The target is a putative RNA polymerase sigma factor from Euzebya.

Target sequence: MGGGSLLDRCRAGDQAAWERLLARYERLVFSIPLNYGLDREQAADVMQSTFTELLANLGTVRDGDRLGAWLATVARRLTWRTIERRSRDQQVAELADRLDPIGDFIDAWNQRNWVVEAVLALDGPCRDLLEAMYLDPARPSYDEIAERLGRSRGGLGPARGRCLDKLREQLRRLDEHA

Starting binder: MSIIRRFFEYIIDFFRSLIRSGGPFTSSERRFLRLLHRFIRLAKAGRLSDREFAFRIIELLEVEDRIEEERR

A model of the two together, with the target as the first chain:
Amino acid sequence: MGGGSLLDRCRAGDQAAWERLLARYERLVFSIPLNYGLDREQAADVMQSTFTELLANLGTVRDGDRLGAWLATVARRLTWRTIERRSRDQQVAELADRLDPIGDFIDAWNQRNWVVEAVLALDGPCRDLLEAMYLDPARPSYDEIAERLGRSRGGLGPARGRCLDKLREQLRRLDEHA
Amino acid sequence: MSIIRRFFEYIIDFFRSLIRSGGPFTSSERRFLRLLHRFIRLAKAGRLSDREFAFRIIELLEVEDRIEEERR
Repeated sequence: MGGGSLLDRCRAGDQAAWERLLARYERLVFSIPLNYGLDREQAADVMQSTFTELLANLGTVRDGDRLGAWLATVARRLTWRTIERRSRDQQVAELADRLDPIGDFIDAWNQRNWVVEAVLALDGPCRDLLEAMYLDPARPSYDEIAERLGRSRGGLGPARGRCLDKLREQLRRLDEHA
Repeated sequence: MSIIRRFFEYIIDFFRSLIRSGGPFTSSERRFLRLLHRFIRLAKAGRLSDREFAFRIIELLEVEDRIEEERR
């Protein structure tokens, strides 16, 4: 492979060769996200990422005749990643719109909810910890909780996990005796 | 005021902080969102017994705990 191929000159750092490669393939690469319904800003981002990946992999791509197919494959993968992320974020936004009216519903459950009984059945230290972490509307920091309870800050995370395990155990006990 | 309201408010505060981050979400964060979505749908439809309600609240707290552990 002589230094005359477009890819070989790109590997050698030839800026003019790189610009010609971009010009040759940019329409192909840009069109792929557009064909999948992304807007022009998203398509430009996919195109930039596709060529960045080419630059990182110049040593791997040896055949200029296959470069267009390689670029299309990368662009398609990056397009699908963008689409999947945005669909997930739309589902999250729709959930946010539904949360506001549920608060009054929760109050109706308060009188009969077994979680209250399970919390009251916990040992004092676990009840104190869960109360400070979950039930205090001031949302105290771990430092504030550690000081208030006379405990190390670094032990609070593991203690929380153990206390949640105990809470589930108390709930199972209540369920077994119903 | 009520303990149940307090747990639910914690869960909602965490959900809102998660939305504010804007993603992308980890697998644990996605599990939290799916569980919360199902909980709200079932609760609004009147399809949760007292027992199921209690277990789902605790499950949401457990997944949030795992997310916090993963962030450390």

Every structure and binding effect described here was predicted, not measured.

## Step 1: Positions 7 and 58

The substitutions were F7->M/I58->V. In the binder's first helix, F7 lay against the target's V115, V119, Y134 and L135, while I58, in its third, met L167, R168 and L171. Predicted binding fell sharply from the reference, the best design so far and here the starting binder. V58 kept its partners, but M7 lost V119 and Y134. A flexible methionine probably filled this hydrophobic patch less well than a ring, though the shorter valine may also have contributed.

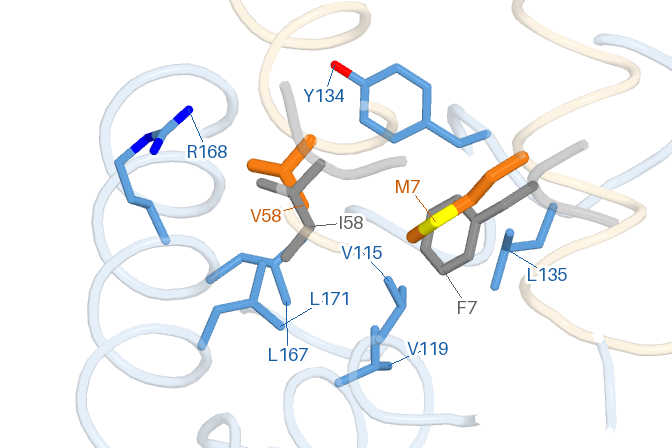
F7->M/I58->V beside target V115, V119, Y134, L135 and L171, with old side chains gray, new ones orange and target residues blue. Here and below, any dashes link polar atoms that lie close in one sampled model; the description keeps to bonds found in a majority of the models.

## Step 2: Positions 15 and 39

Next came F15->I/F39->Y. F15 rested on the target's L95, A96 and L99, and F39 only grazed I106. Modelled binding dropped steeply. No reliable bound arrangement emerged, so there were no contacts to show whether the branched isoleucine or the added hydroxyl was responsible.

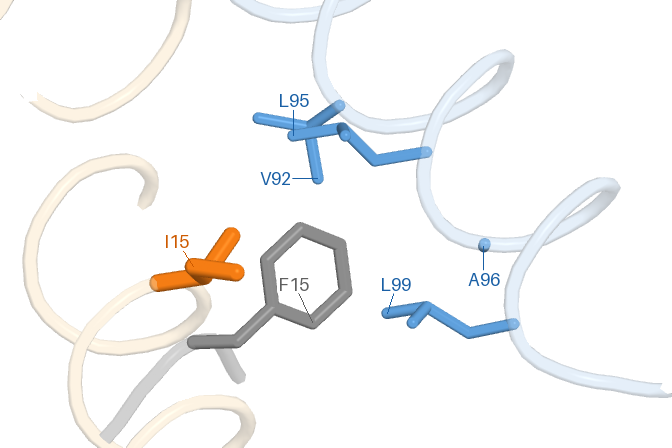
F15->I near target V92, L95, A96 and L99.

## Step 3: Positions 6 and 33

R6->F/L33->R replaced an arginine lying against the target's L135 and P137 and a leucine that brushed V92 and L95. The variant showed a large loss in predicted affinity. Its placement on the target was uncertain. Putting a charge beside hydrophobic residues may have been costly, as may losing the flexible arginine.

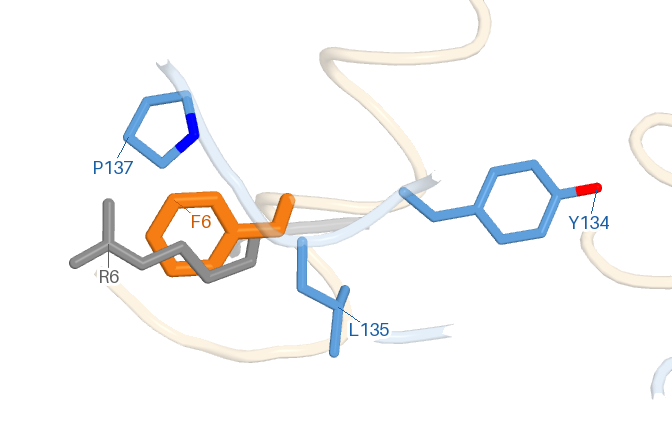
R6->F near target Y134, L135 and P137.

## Step 4: Positions 5, 49 and 72

In R5->Q/S49->N/R72->Q, the best-connected old residue was R5, which formed a salt bridge with the target's D107 and hydrogen-bonded to the G103 backbone. S49 skimmed W109, and R72 skimmed Y142, G157 and P158. Computed affinity was lower than the reference's. Q5 kept neither polar interaction, N49 had no stable partner, and Q72 only brushed Y142. Losing the charge pair was a plausible cause.

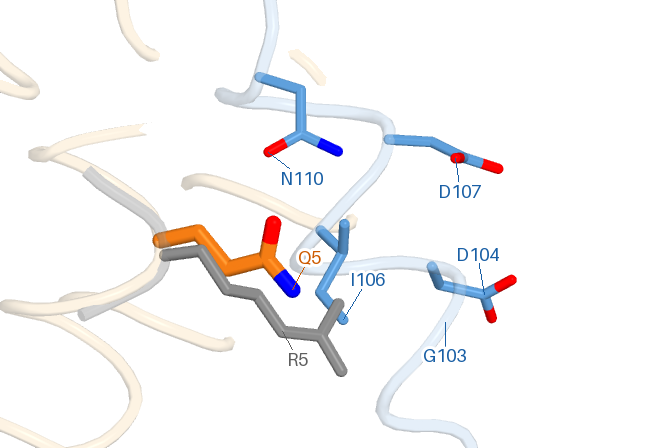
R5->Q near target G103, I106, D107 and N110.

## Step 5: Positions 24 and 62

P24->K/E62->D changed a loop proline lightly touching the target's R85 and R88, and a glutamate paired with R168 but close to the like-charged D165. Together they greatly reduced predicted binding. D62 kept the salt bridge, K24 found no lasting partner, and the binder's R5 and R6 lost contacts with G103 and P137, respectively. Lysine may have loosened the loop or been repelled by the arginines, but the contacts did not settle it.

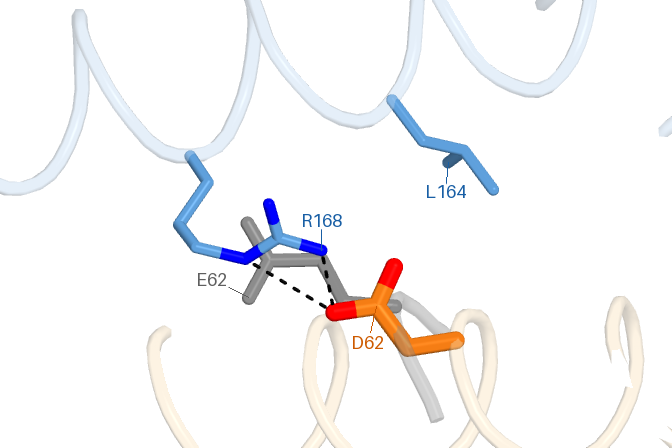
E62->D beside target L164 and R168.

## Step 6: Positions 7, 15 and 54

F7->H/F15->Y/A54->L altered the phenylalanines on the target's V115 and L95 patches, plus an alanine against L171. The predicted change in binding was a large decrease. The binder could not be placed with confidence. Both new rings brought polar groups to hydrophobic surfaces, and leucine needed more room than alanine, so any of the three could have mattered.

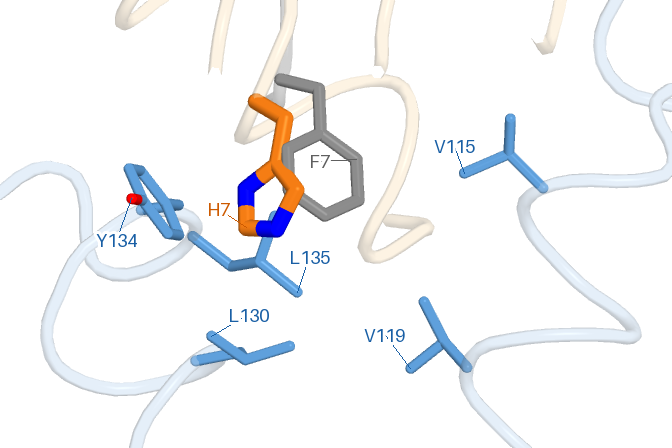
F7->H, overlaid on the reference's pose, near target V115, V119, Y134 and L135.

## Step 7: Positions 4 and 25

This step made I4->T/F25->Y. I4 touched the target's N113 and V115, and F25, in a loop, lay on R88 and V92. Binding rose, according to the prediction, and the variant became the reference. T4 kept only N113, and Y25 had no consistent partner, so the contacts did not explain the gain. More polar side chains may simply have suited these positions.

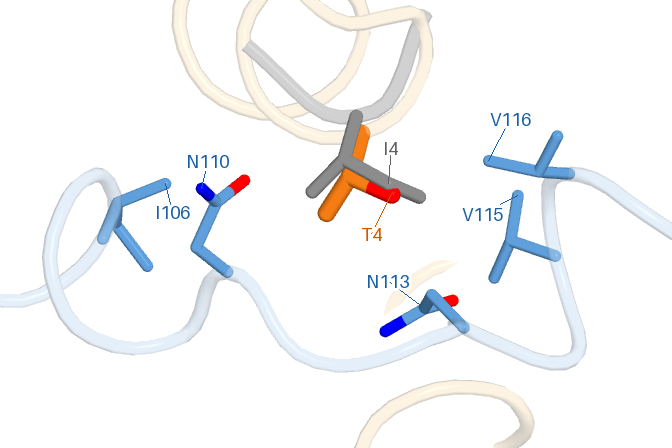
I4->T near target N110, N113, V115 and V116.

## Step 8: Positions 55 and 65

Both parts of F55->Y/D65->H were in the third helix. F55 lay against the target's L171 and R172, while D65 touched L164 and formed a salt bridge with R160. The binder gained predicted affinity, and both substitutions were carried forward. Y55 gave up R172 but stayed on L171 and hydrogen-bonded to D175. H65 hydrogen-bonded to R160 and covered G161 as well as L164. Rings that can both pack and hydrogen-bond seemed to suit this mixed surface.

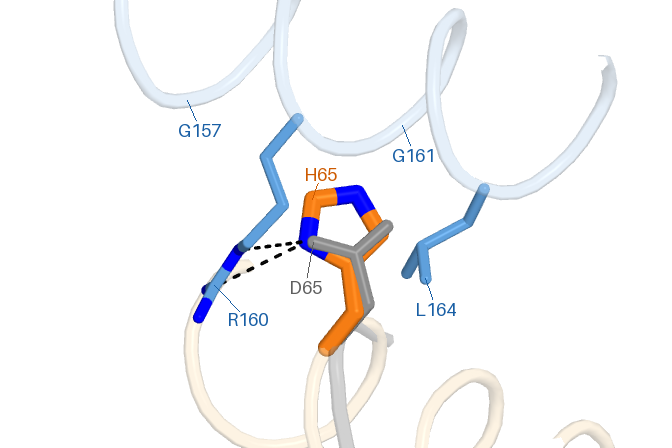
D65->H near target G157, R160, G161 and L164.

## Step 9: Positions 9, 41 and 46

E9->S/R41->M/G46->L involved residues with little direct contact. E9 grazed the target's R139, R41 sat near the like-charged R98, and the loop residue G46 had no regular partner. Computed affinity was greatly lowered. No dependable complex was found. Glycine allows backbone angles that leucine resists, so the trouble may have lain in the binder's own fold.

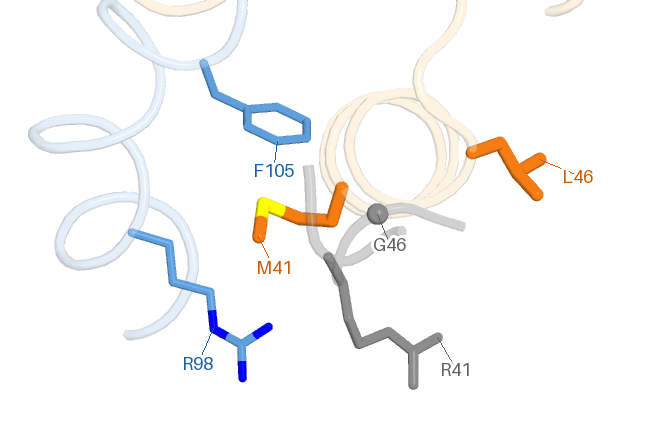
G46->L and R41->M, overlaid on the reference's pose, with target R98 and F105.

## Step 10: Positions 7, 44 and 68

F7->Y/K44->I/E68->T added a hydroxyl to the ring on the target's V115, V119, Y134 and L135. K44 had only brushed R98 and P101, and E68 had brushed R160. The combination cut predicted binding heavily. Yet Y7 kept the same partners, I44 settled against R98 and I102, and T68 remained peripheral. The contacts gave no clear cause, although burying a hydroxyl in a hydrophobic patch can be expensive.

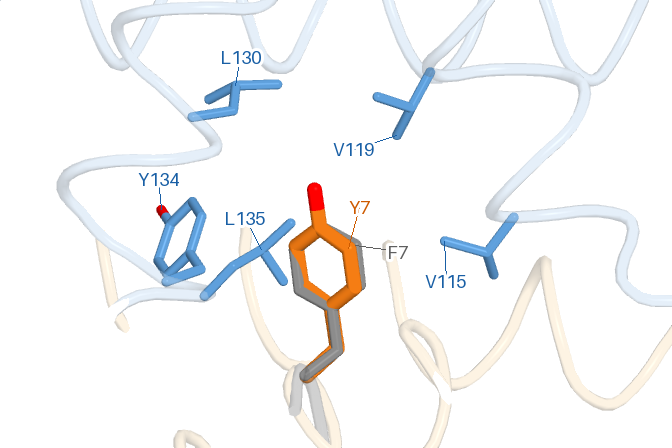
F7->Y among target V115, V119, L130, Y134 and L135.

## Step 11: Positions 43 and 64

A43->F/E64->K replaced a second-helix alanine resting on the target's F105 and a glutamate in a salt bridge with R160. The computed result was a large decrease in binding. F43 made only glancing contact with F105, and K64 put a positive charge next to R160. Repulsion and an ill-fitting ring were both plausible, and a new salt bridge from the binder's E68 to R160 apparently did not compensate.

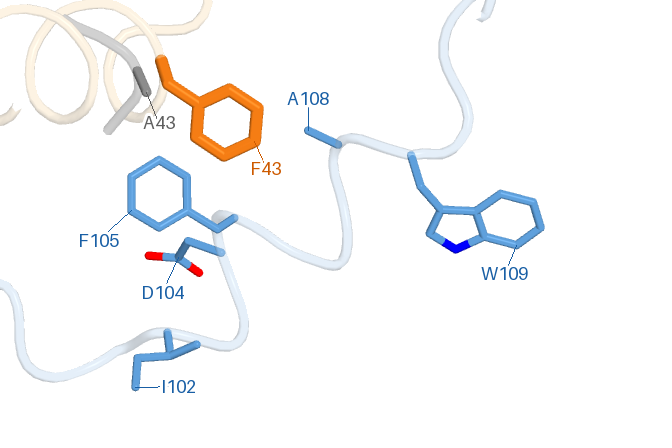
A43->F near target I102, F105, A108 and W109.

## Step 12: Positions 19, 43 and 64

I19->A/A43->L/E64->H revisited the residues facing the target's F105 and R160, and shortened an isoleucine lying on V92. Modelled binding improved, making this the new reference. A19 kept little contact with V92, L43 sat against F105, and H64 both packed against Y134 and hydrogen-bonded to it. The binder's K44 also gained a hydrogen bond to the backbone of R98, as did D50 to those of N113 and W114. Leucine may have fitted where a rigid ring did not, and histidine probably avoided lysine's repulsion, but no substitution was tested alone.

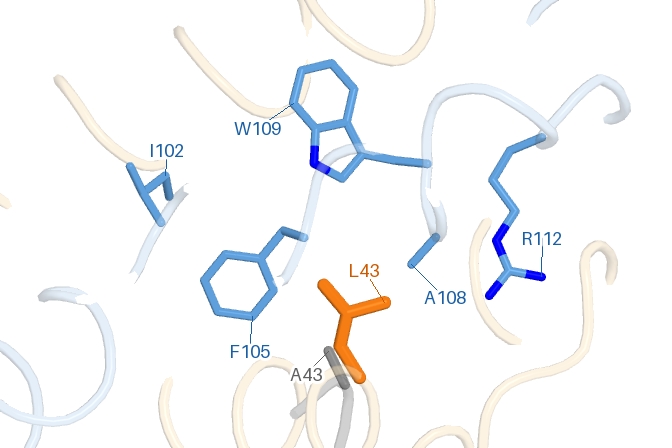
A43->L near target I102, F105, W109 and R112.

## Step 13: Positions 5 and 6

R5->E/R6->E reversed two neighboring charges. R5 by then had no steady partner, whereas R6 lay on the target's L135 and P137 and hydrogen-bonded to the L135 backbone. The binder lost much of its predicted affinity. E5 touched I106, E6 kept only P137, and the binder's D50 lost its backbone hydrogen bonds to N113 and W114. Glutamate cannot donate a hydrogen bond to a backbone carbonyl as arginine can, which may have been part of the cost.

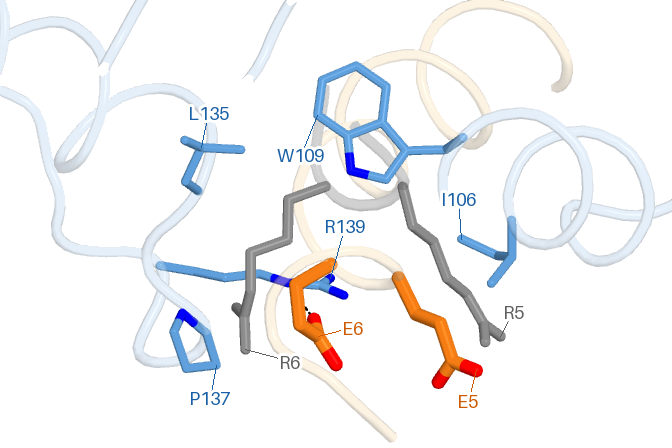
R6->E and R5->E near target I106, L135, P137 and R139.

## Step 14: Positions 6 and 54

R6->F/A54->L removed the same arginine from the target's L135 and enlarged the alanine tucked against W114 and L171. Expected affinity fell far below the reference's. No trustworthy pose emerged, as had happened with each substitution in other company. Phenylalanine could not supply the hydrogen bond, and leucine probably crowded a tight spot.

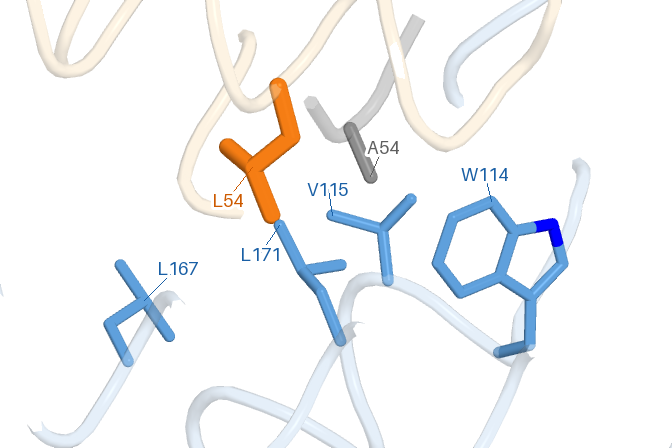
A54->L near target W114, V115, L167 and L171.

## Step 15: Positions 10 and 15

Y10->F/F15->A took the hydroxyl from a ring against the target's Y134 and R139, and removed a ring covering V92, L95, A96 and L99. The pair left predicted binding about the same and was not kept. F10 retained its partners, while A15 only grazed A96. Nearby contacts shifted, with the binder's R16 hydrogen-bonding to the L99 backbone and A19 meeting A93, which may have offset the loss. The F15 ring thus looked dispensable here, so its absence alone was unlikely to explain steps 2 and 6.

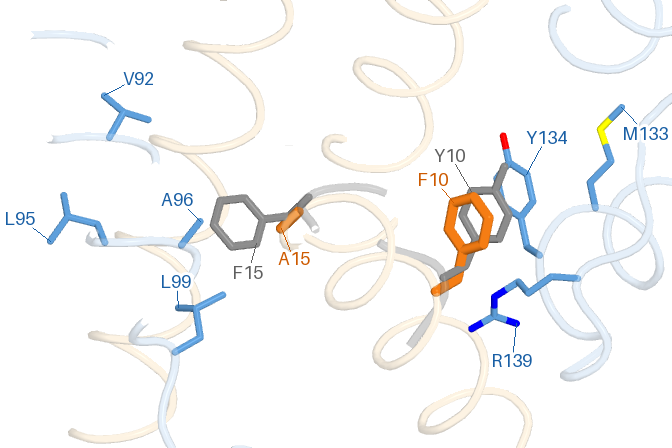
Y10->F/F15->A near target L95, A96, L99, Y134 and R139.

## Step 16: Positions 49 and 61

S49->T/L61->A changed a loop serine just touching the target's R112 and a leucine set against Y134 and L164. The predicted effect on binding was a large decrease. The complex was too uncertain to read contacts from. Alanine probably left a hydrophobic gap, though threonine may also have disturbed the loop.

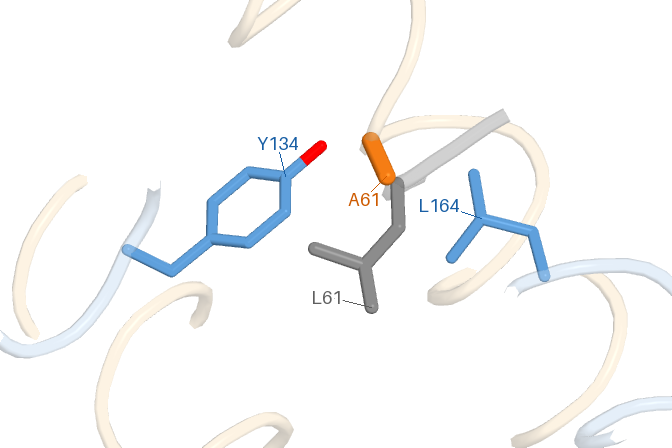
L61->A beside target Y134 and L164.

## Step 17: Positions 8, 49 and 51

In F8->Y/S49->G/R51->N, F8 had rested on the target's I102, S49 had skimmed R112, and R51 had lain on W114 while forming a salt bridge with D175. Binding dropped, by the model's estimate. Y8 added I106, G49 brushed W109, and N51 kept W114 but lost D175. The backbone hydrogen bonds made by the binder's K44 and D50 also vanished. The missing salt bridge and a looser loop probably outweighed the extra packing.

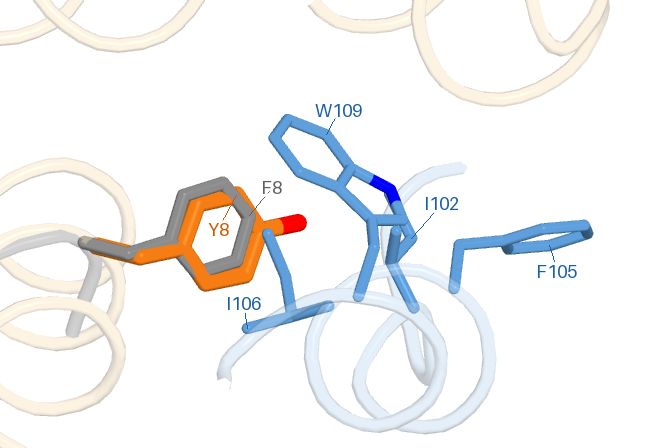
F8->Y near target I102, F105, I106 and W109.

## What the predictions favor

The best design came from step 12 and carried I4->T/I19->A/F25->Y/A43->L/F55->Y/E64->H/D65->H. Its interface was confidently modelled, and its predicted binding was far better than the starting binder's.

Final binder: MSITRRFFEYIIDFFRSLARSGGPYTSSERRFLRLLHRFIRLLKAGRLSDREFAYRIIELLEVHHRIEEERR

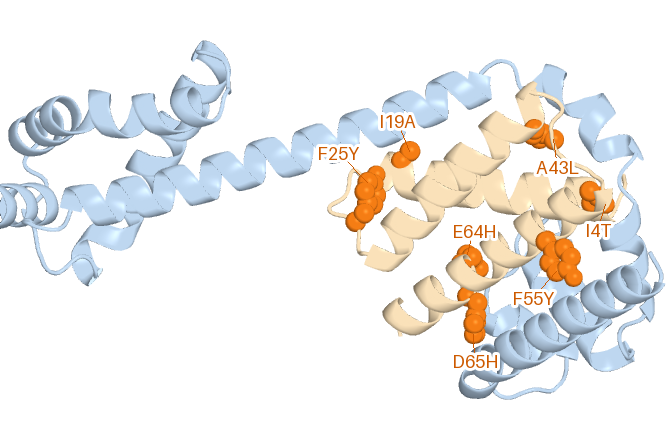
The final complex, with the target pale blue, the binder pale orange and the side chains that differ from the start as orange spheres.

Because substitutions always came in groups, the preferences at single positions were inferences. The predictions favored a hydrophobic center: the binder's F7 on the target's V115, V119, Y134 and L135, L61 against Y134 and L164, and I58 against L167 and L171. Size seemed to matter, with a small alanine at 54 beside the target's W114 and a leucine at 43 against its F105. Binder position 15 tolerated alanine.

Around that center, the predictions favored polar partners: the binder's R6 for the target's L135 backbone, D50 for the N113 and W114 backbones, R51 and Y55 for D175, E62 for R168, and histidines at 64 and 65 for Y134 and R160. They argued against replacing F7, R6 or L61, enlarging A54 and placing lysine beside the target's R160, and suggested caution with the binder's loop residues P24, G46 and S49, however little those touched the target.